The target is the neck protein, represented here by a sequence that may be only one of its domains.

Target sequence: MANDVVSFRNSINAWIDGVTEGVELIVEGTLTKAANDIVKLSPVDTGRFRGNWQATGNSPASQSLNNYDPDGNETRNSLRRQIYALARDNNTNVIYITNRLDYAQGLEFGSSNQAPSGVLGVVQKRLGRYFAEAVQEAKRAL

Starting minibinder sequence: MSIKFTYPGFEAEIVGDNQIEQLQAFKNKGDLSEEERELMAAFYYLILYGDDSTIEKFRKELSKESFEELKKSYEQYKKFLKEDD

A model of the two together, with the target as the first chain:
Amino acid sequence: MANDVVSFRNSINAWIDGVTEGVELIVEGTLTKAANDIVKLSPVDTGRFRGNWQATGNSPASQSLNNYDPDGNETRNSLRRQIYALARDNNTNVIYITNRLDYAQGLEFGSSNQAPSGVLGVVQKRLGRYFAEAVQEAKRAL
Amino acid sequence: MSIKFTYPGFEAEIVGDNQIEQLQAFKNKGDLSEEERELMAAFYYLILYGDDSTIEKFRKELSKESFEELKKSYEQYKKFLKEDD
């Protein structure tokens, strides 16, 4: 099945069946790579901003956390577990990675209206790379 | 202007409002039409199992519009394979 896209009267159902796990791995891998960099590139200070990244399905997180994670390890692990589950949840159509803290007391996200100055601007530029890497990893896991 | 990242069945972008910016990733598995599901399946089959020579095999299996979108998405994907190295 995995190598037989040319079963000479291809069925759409065979294509769909053949890619389901791969799609889950690619979504998971892409978003986990983004989440890791989001946390890594977050300002450290007390660790509160860095520790306030949350992954949710279908709606962004509604509240901030009373959480301090200066090295970011616990936050990255939590995001990874959340993304793993959300990528496989058939009821989840949209995955949000959200920080509810106002970072811009004295500094704005993207310090001006110019696009690339925030954590999310950097990650946005890297999304193509995360996706390609996630595809290569999925190919090895399948 | 935000850089939008769009493939069949997957889209990610930065979305901001008066609060903190957020990353959205649209899976769209539950809302896809049959034609959109076919395109998604073909695209992921192509990038997981195929190569440059495989794409023409999908021409007869997809609508003209879907096949053109498959080609665009595949070329976009290939750019990131080169661009990041």
């Amino acid at each position: 099945m995995a190598n037989d896209v040319v079963s000479f009267r291809n069925s759409i159902n065979a294509w769909i069946d053949g890619v389901t796990e791969g799609v889950e791995l690619i979504v998971e891998g892409t978003l986990t790579k983004a989440a890791n960099d989001i946390v890594k590139l977050s300002p450290v200070d007390t660790g509160r901003f860095r520790g306030n990244w949350q992954a949710t399905g279908n709606s962004p997180a509604s509240q901030s956390l009373n959480n301090y994670d200066p090295d970011g390890n616990e936050t990255r692990n939590s995001l990874r577990r959340q993304i793993y589950a959300l990528a496989r949840d058939n009821n989840t159509n949209v995955i949000y990675i959200t920080n509810r803290l106002d970072y811009a007391q004295g500094l704005e996200f993207g310090s001006s209206n110019q696009a690339p100055s925030g954590v999310l601007g950097v990650v946005q530029k890297r999304l193509g790379r995360y996706f390609a890497e996630a595809v290569q990893e999925a190919k090895r896991a399948l | 202007m935000s850089i939008k990242f769009t493939y069949p069945g997957f889209e990610a972008e930065i979305v901001g409002d008066n609060q903190i910016e957020q990353l959205q990733a649209f899976k769209n598995k539950g809302d896809l039409s049959e034609e959109e599901r076919e395109l998604m399946a073909a695209f992921y089959y192509l990038i997981l199992y195929g190569d440059d020579s495989t794409i023409e095999k999908f021409r007869k299996e997809l609508s003209k519009e879907s096949f053109e979108e498959l080609k665009k998405s595949y070329e976009q994907y290939k750019k990131f394979l080169k661009e990041d190295d």

All structures and effects on binding described here are computed, and none has been tested by experiment.

## Round 1

The binder replacements F5→Y, N28→G and Y44→K are predicted to be strongly deleterious relative to the starting design. Originally, F5 lies against target L127, G128 and F131, while Y44 covers target V19, V23, I26 and F131. The variant cannot be placed reliably, so its contacts are unknown, but a charged lysine plausibly suits this nonpolar surface poorly.

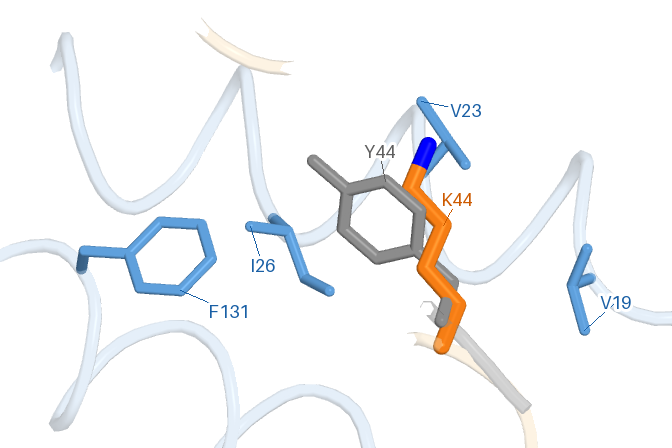
Y44→K beside target V19, V23, I26 and F131, with the old side chain gray, the new one orange and target residues blue. Dashes in these pictures mark polar contacts in a single prediction; only those that persist from model to model count as bonds in the text.

## Round 2

With L23→I, A25→G and F80→Y, predicted affinity rises, and all three are carried forward. The binder shifts: residue 23 trades its backbone hydrogen bond to target I97 for packing against V94, and residue 25 leaves target L31 and I95. Binder N18 gains backbone bonding with target N99, while Y80 keeps the contact with target G128. The benefit may come from realigning the binder's third strand along the target's sheet.

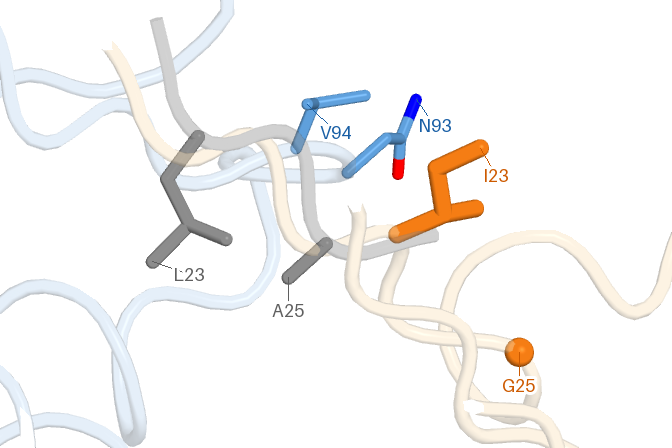
L23→I and A25→G near target N93 and V94, with the old binder overlaid on the new pose.

## Round 3

Together, Q19→L, E21→F and K27→H are predicted to be neutral, and the current lead is retained. F21 reaches the hydrophobic target residues L31, I97 and L127, and both it and L19 bond to the target's backbone. However, H27 lacks the lysine's hydrogen bonds to target A87 and D89, and binder N18 releases target N99. Gains and losses may cancel.

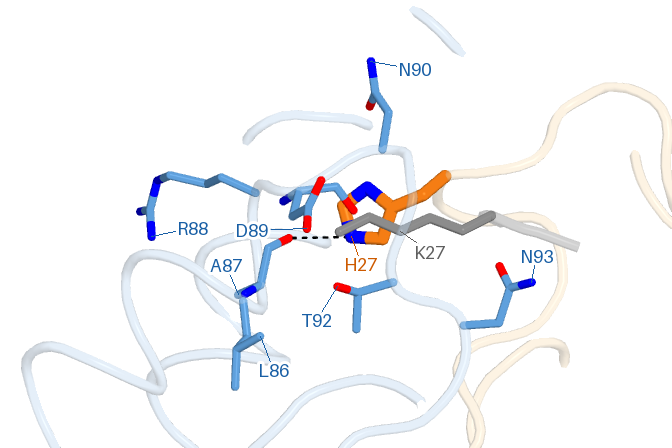
K27→H beside target residues L86 to N90, T92 and N93.

## Round 4

Predicted affinity falls with A12→F, I20→F and E61→M. F12 adds packing against target T30, L31 and L127, and residue 61 moves from target F8 to I12 and W15. In the shifted pose, residue 20 gives up target I38 and its backbone bond to I97, meeting R100 instead. The added hydrophobic contact apparently fails to offset the displaced strand.

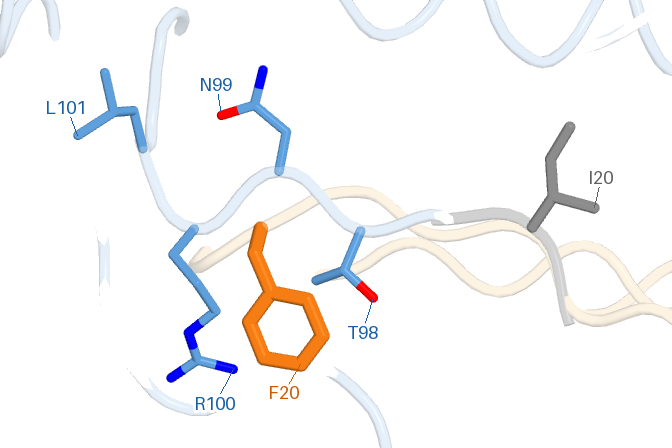
I20→F near target T98, N99, R100 and L101, with the old binder overlaid on the new pose.

## Round 5

The combination Y7→I, Q19→D and A41→I is predicted to destabilize the complex. I7 still touches target F131, and I41 presses more closely on target W15 and I16. As the binder moves, residue 19 abandons target P60, Y96 and T98 and settles near D102, where like charges probably repel.

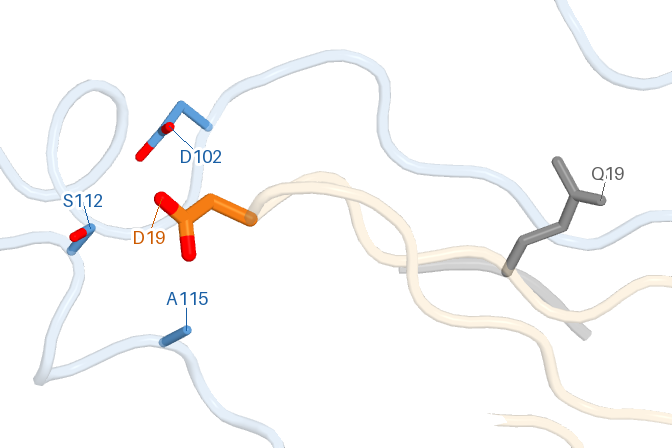
Q19→D near target D102, S112 and A115, with the old binder overlaid on the new pose.

## Round 6

Y7→L, N28→Q and E38→D are predicted to be beneficial, and this variant becomes the current lead. L7 preserves the contact with target F131. Whereas N28 only grazes target N93, the longer glutamine forms a hydrogen bond to its backbone. D38 stays against target I12 but loses the salt bridge to R9. The new bond may help, as may added packing of binder Y45 on target V19 and binder L81 on target A132.

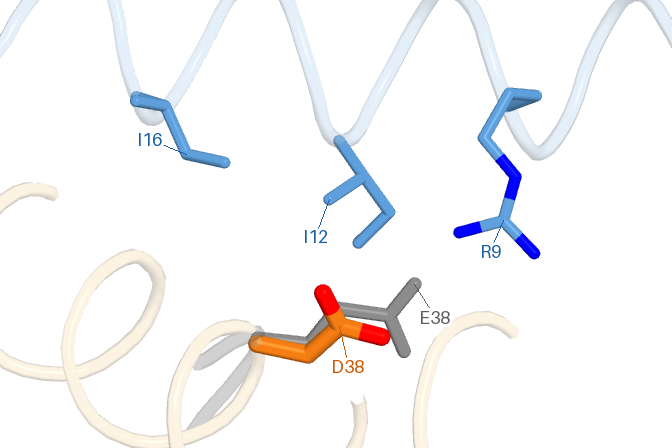
E38→D beside target R9, I12 and I16.

## Round 7

Introducing Q28→I, K29→R and Y49→I makes predicted affinity fall sharply. Neither isoleucine holds a steady contact, so the hydrogen bonds from Q28 to target N93 and from Y49 to target G18 disappear. R29 moves against target N93 as the binder shifts. A likely cost is that aliphatic side chains cannot bond to the target's backbone.

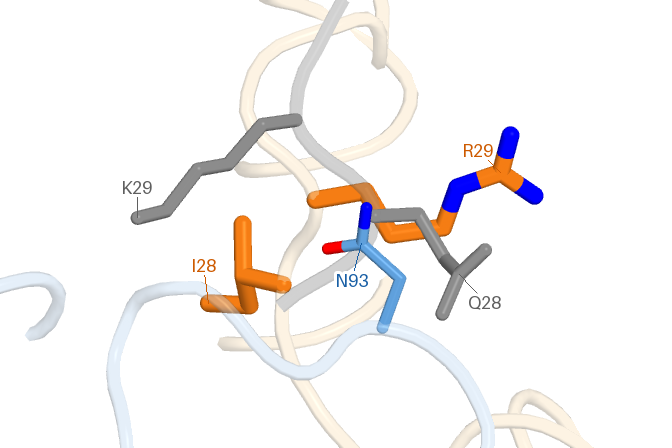
Q28→I and K29→R near target N93, with the old binder overlaid on the new pose.

## Round 8

K27→L, D38→Q and I47→W are predicted to destabilize the complex severely. In the current lead, K27 bonds to the backbone of target A87 and D89, D38 touches target I12, and I47 rests on target F131 and V135. Leucine cannot make those bonds and tryptophan may be too bulky, but no dependable pose emerges to support either explanation.

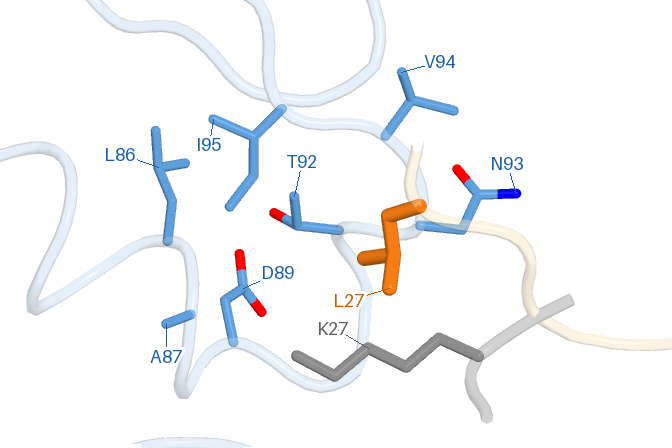
K27→L overlaid on the earlier pose, beside target L86, A87, D89 and T92 to I95.

## Round 9

A large fall in predicted affinity follows Q19→E, Q22→D and A42→I. The glutamines lie against target P60, Y96 and L31, and Q22 pairs with the backbone of target I95. Both acidic replacements disengage, suggesting that negative charge fits this largely nonpolar stretch badly. I42 keeps target W15 and adds I12, without rescuing the shifted complex.

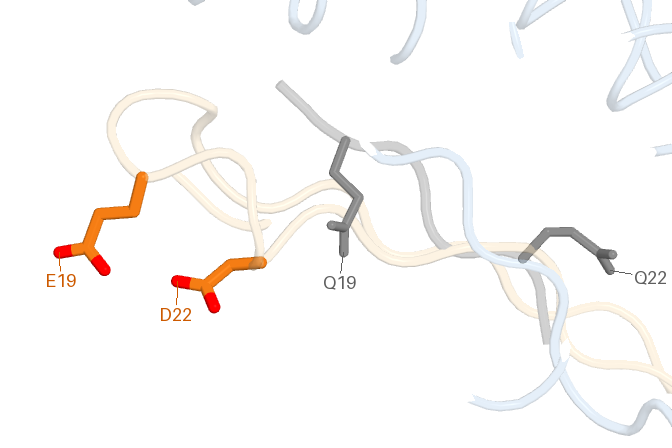
Q19→E and Q22→D, with the old binder overlaid on the new pose and no target residue close enough to draw.

## Round 10

The set F5→H, I14→D and Y44→I is predicted to be highly deleterious. The binder shifts, with residue 5 leaving target L127, G128 and F131, and residue 14 leaving target L120 and Q124. I44 retains the tyrosine's contacts with target V19, V23 and I26, so the two polar replacements are the likelier cause.

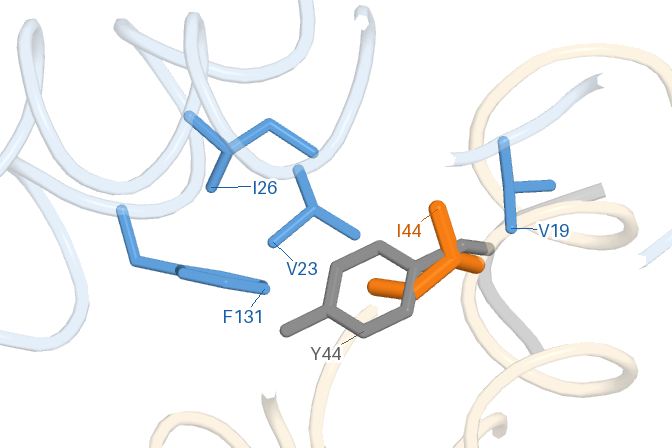
Y44→I beside target V19, V23, I26 and F131.

## Round 11

R37→L, A41→L and L48→V lower predicted affinity. L37 removes an unfavorable approach to target R9 but loses I16, and residue 41 exchanges target W15 and I16 for I12. L48 sits against target V19, G22 and I26, whereas the shorter valine makes only glancing contacts. Poorer packing along the target helix may outweigh the relief of charge repulsion.

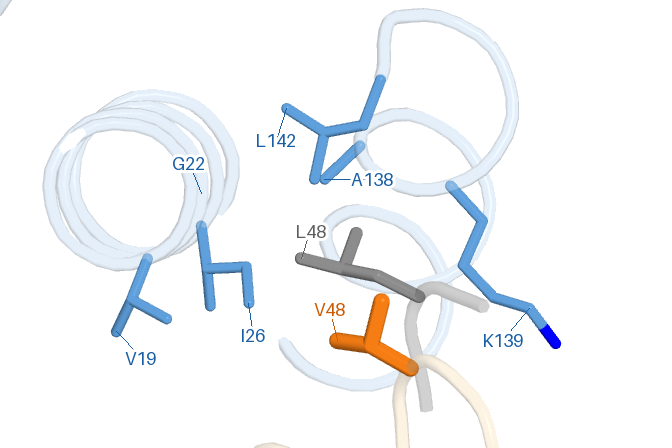
L48→V beside target V19, G22, I26, A138, K139 and L142.

## Round 12

The complex is predicted to be destabilized by E21→V, Q24→L and A41→Y. Residue 21 moves from target V94 and Y96 to I97 and L120, while residue 24 loses its hydrogen bonds to target T92 and N93 and lands on V94. Y41 leaves target W15 and I16 for V19. These changes suggest that the strand slips out of register.

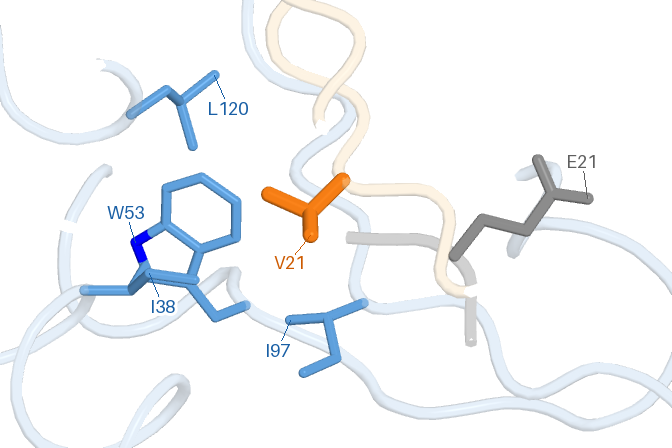
E21→V near target I38, W53, I97 and L120, with the old binder overlaid on the new pose.

## Round 13

Although chemically conservative, N18→Q, Q24→S and K27→R are predicted to be deleterious. In the altered pose, Q18 loses target N99, S24 no longer bonds to target T92 and N93, and R27 releases target A87 and D89. Polarity alone seems insufficient here, perhaps because side-chain length and shape help position the strand.

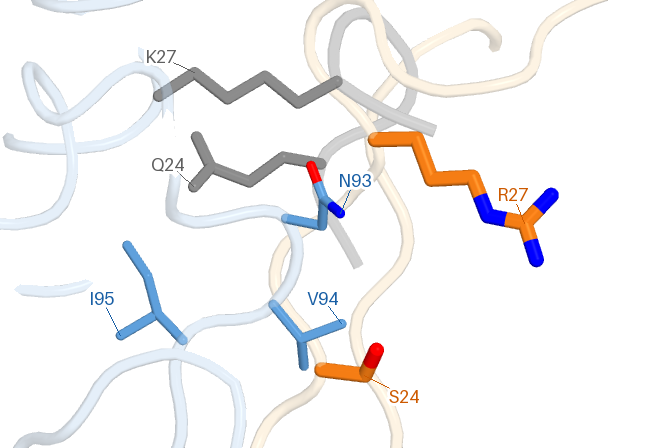
K27→R and Q24→S near target N93, V94 and I95, with the old binder overlaid on the new pose.

## Round 14

Predicted affinity falls steeply with L7→W, D38→E and E61→R. W7 still meets target F131, but residue 38 leaves target I12 and residue 61 loses target F8 and W15. Since glutamate occupies position 38 in earlier leads, suspicion falls more on the bulky tryptophan or the charge reversal, although the contacts do not fully explain so large an effect.

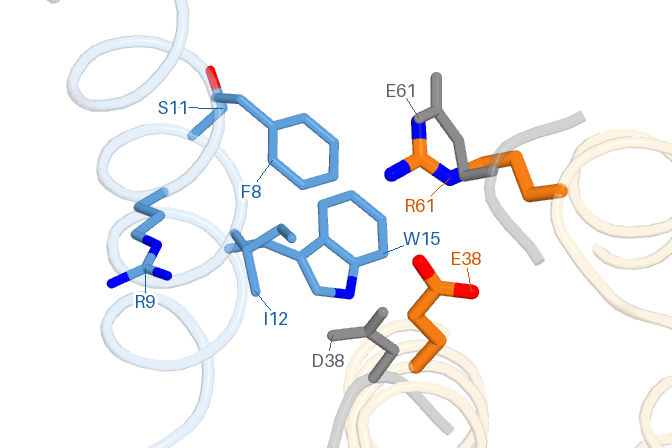
E61→R and D38→E beside target F8, R9, S11, I12 and W15.

## Round 15

D17→E, K27→I and K29→R are predicted to destabilize the complex greatly. E17 loses a marginal contact with target L120. I27 meets target V27 and the backbone of N93, while R29 takes over the bonds from K27 to target A87 and D89. Recovering these bonds is apparently not enough when the strand is displaced, with binder N18 and Q19 leaving target N99 and P60.

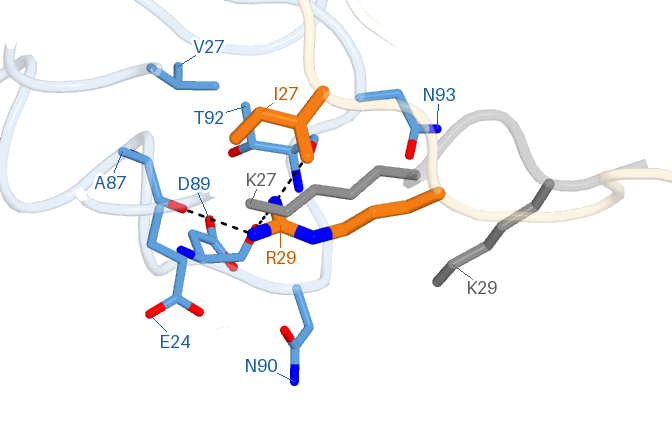
K27→I and K29→R near target E24, V27, A87, D89, N90, T92 and N93, with the old binder overlaid on the new pose.

## Round 16

The replacements Q24→L, Q28→I and D38→K reduce predicted affinity. Residue 24 travels from target T92, N93 and I95 to I97 and L120, and I28 lies against target V27, N93 and I95. K38 keeps target I12 and adds F8. The strand again appears to slide, and its new pairing may be less favorable.

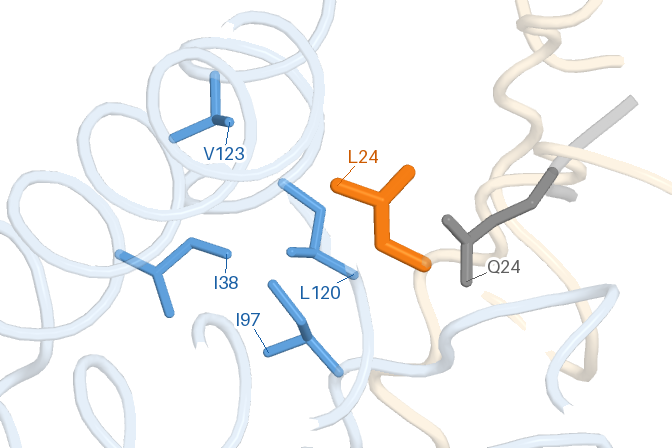
Q24→L near target I38, I97, L120 and V123, with the old binder overlaid on the new pose.

## Round 17

N18→D, Q28→I and Y80→D are predicted to be strongly deleterious. Residue 18 leaves target N99 for the edge of the similarly charged D102, and residue 28 moves from target N93 to V19 and V23. D80 remains against target G128, though without an aromatic ring. Lost hydrogen bonds and poorly placed charges could both contribute.

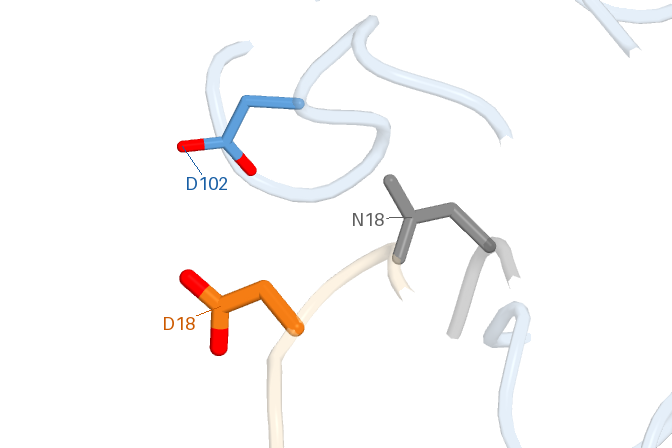
N18→D near target D102, with the old binder overlaid on the new pose.

## The resulting design

The best design comes from round 6 and combines Y7→L, L23→I, A25→G, N28→Q, E38→D and F80→Y. Its interface is modeled with confidence, and its predicted affinity is far above that of the starting design.

Final sequence: MSIKFTLPGFEAEIVGDNQIEQIQGFKQKGDLSEEERDLMAAFYYLILYGDDSTIEKFRKELSKESFEELKKSYEQYKKYLKEDD

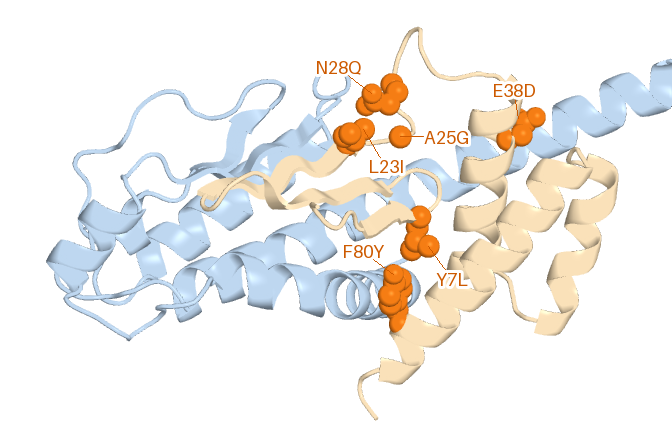
The final complex, with the target pale blue, the binder pale orange and side chains that differ from the start as orange spheres.

## What the target favors

Because replacements are made in groups, individual preferences remain inferences. The predictions favor hydrophobic coverage of the target's helices: binder F5, L7, F10 and I47 around target F131, binder I14 against target L120, and binder Y44, Y45 and L48 along target W15 to I26. Alanine appears best at binder position 41, since every variant with a larger residue there fares worse.

The predictions also favor a strand that pairs binder N18, I20, Q22 and Q24 with target N99, I97, I95 and N93, respectively. Nearby, hydrogen-bonding side chains of suitable length are preferred at binder positions 24 and 28, with glutamine at both. Position 27 suits lysine, although a variant with histidine is tolerated.

Changes to avoid include acidic residues at binder positions 18, 19 and 22, polar replacements at 5 and 14, aliphatic ones at 24, 27, 28 and 49, and tryptophan at 7 or 47. Extra hydrophobic contact brings no predicted benefit in the variants that pull the final design's strand out of register.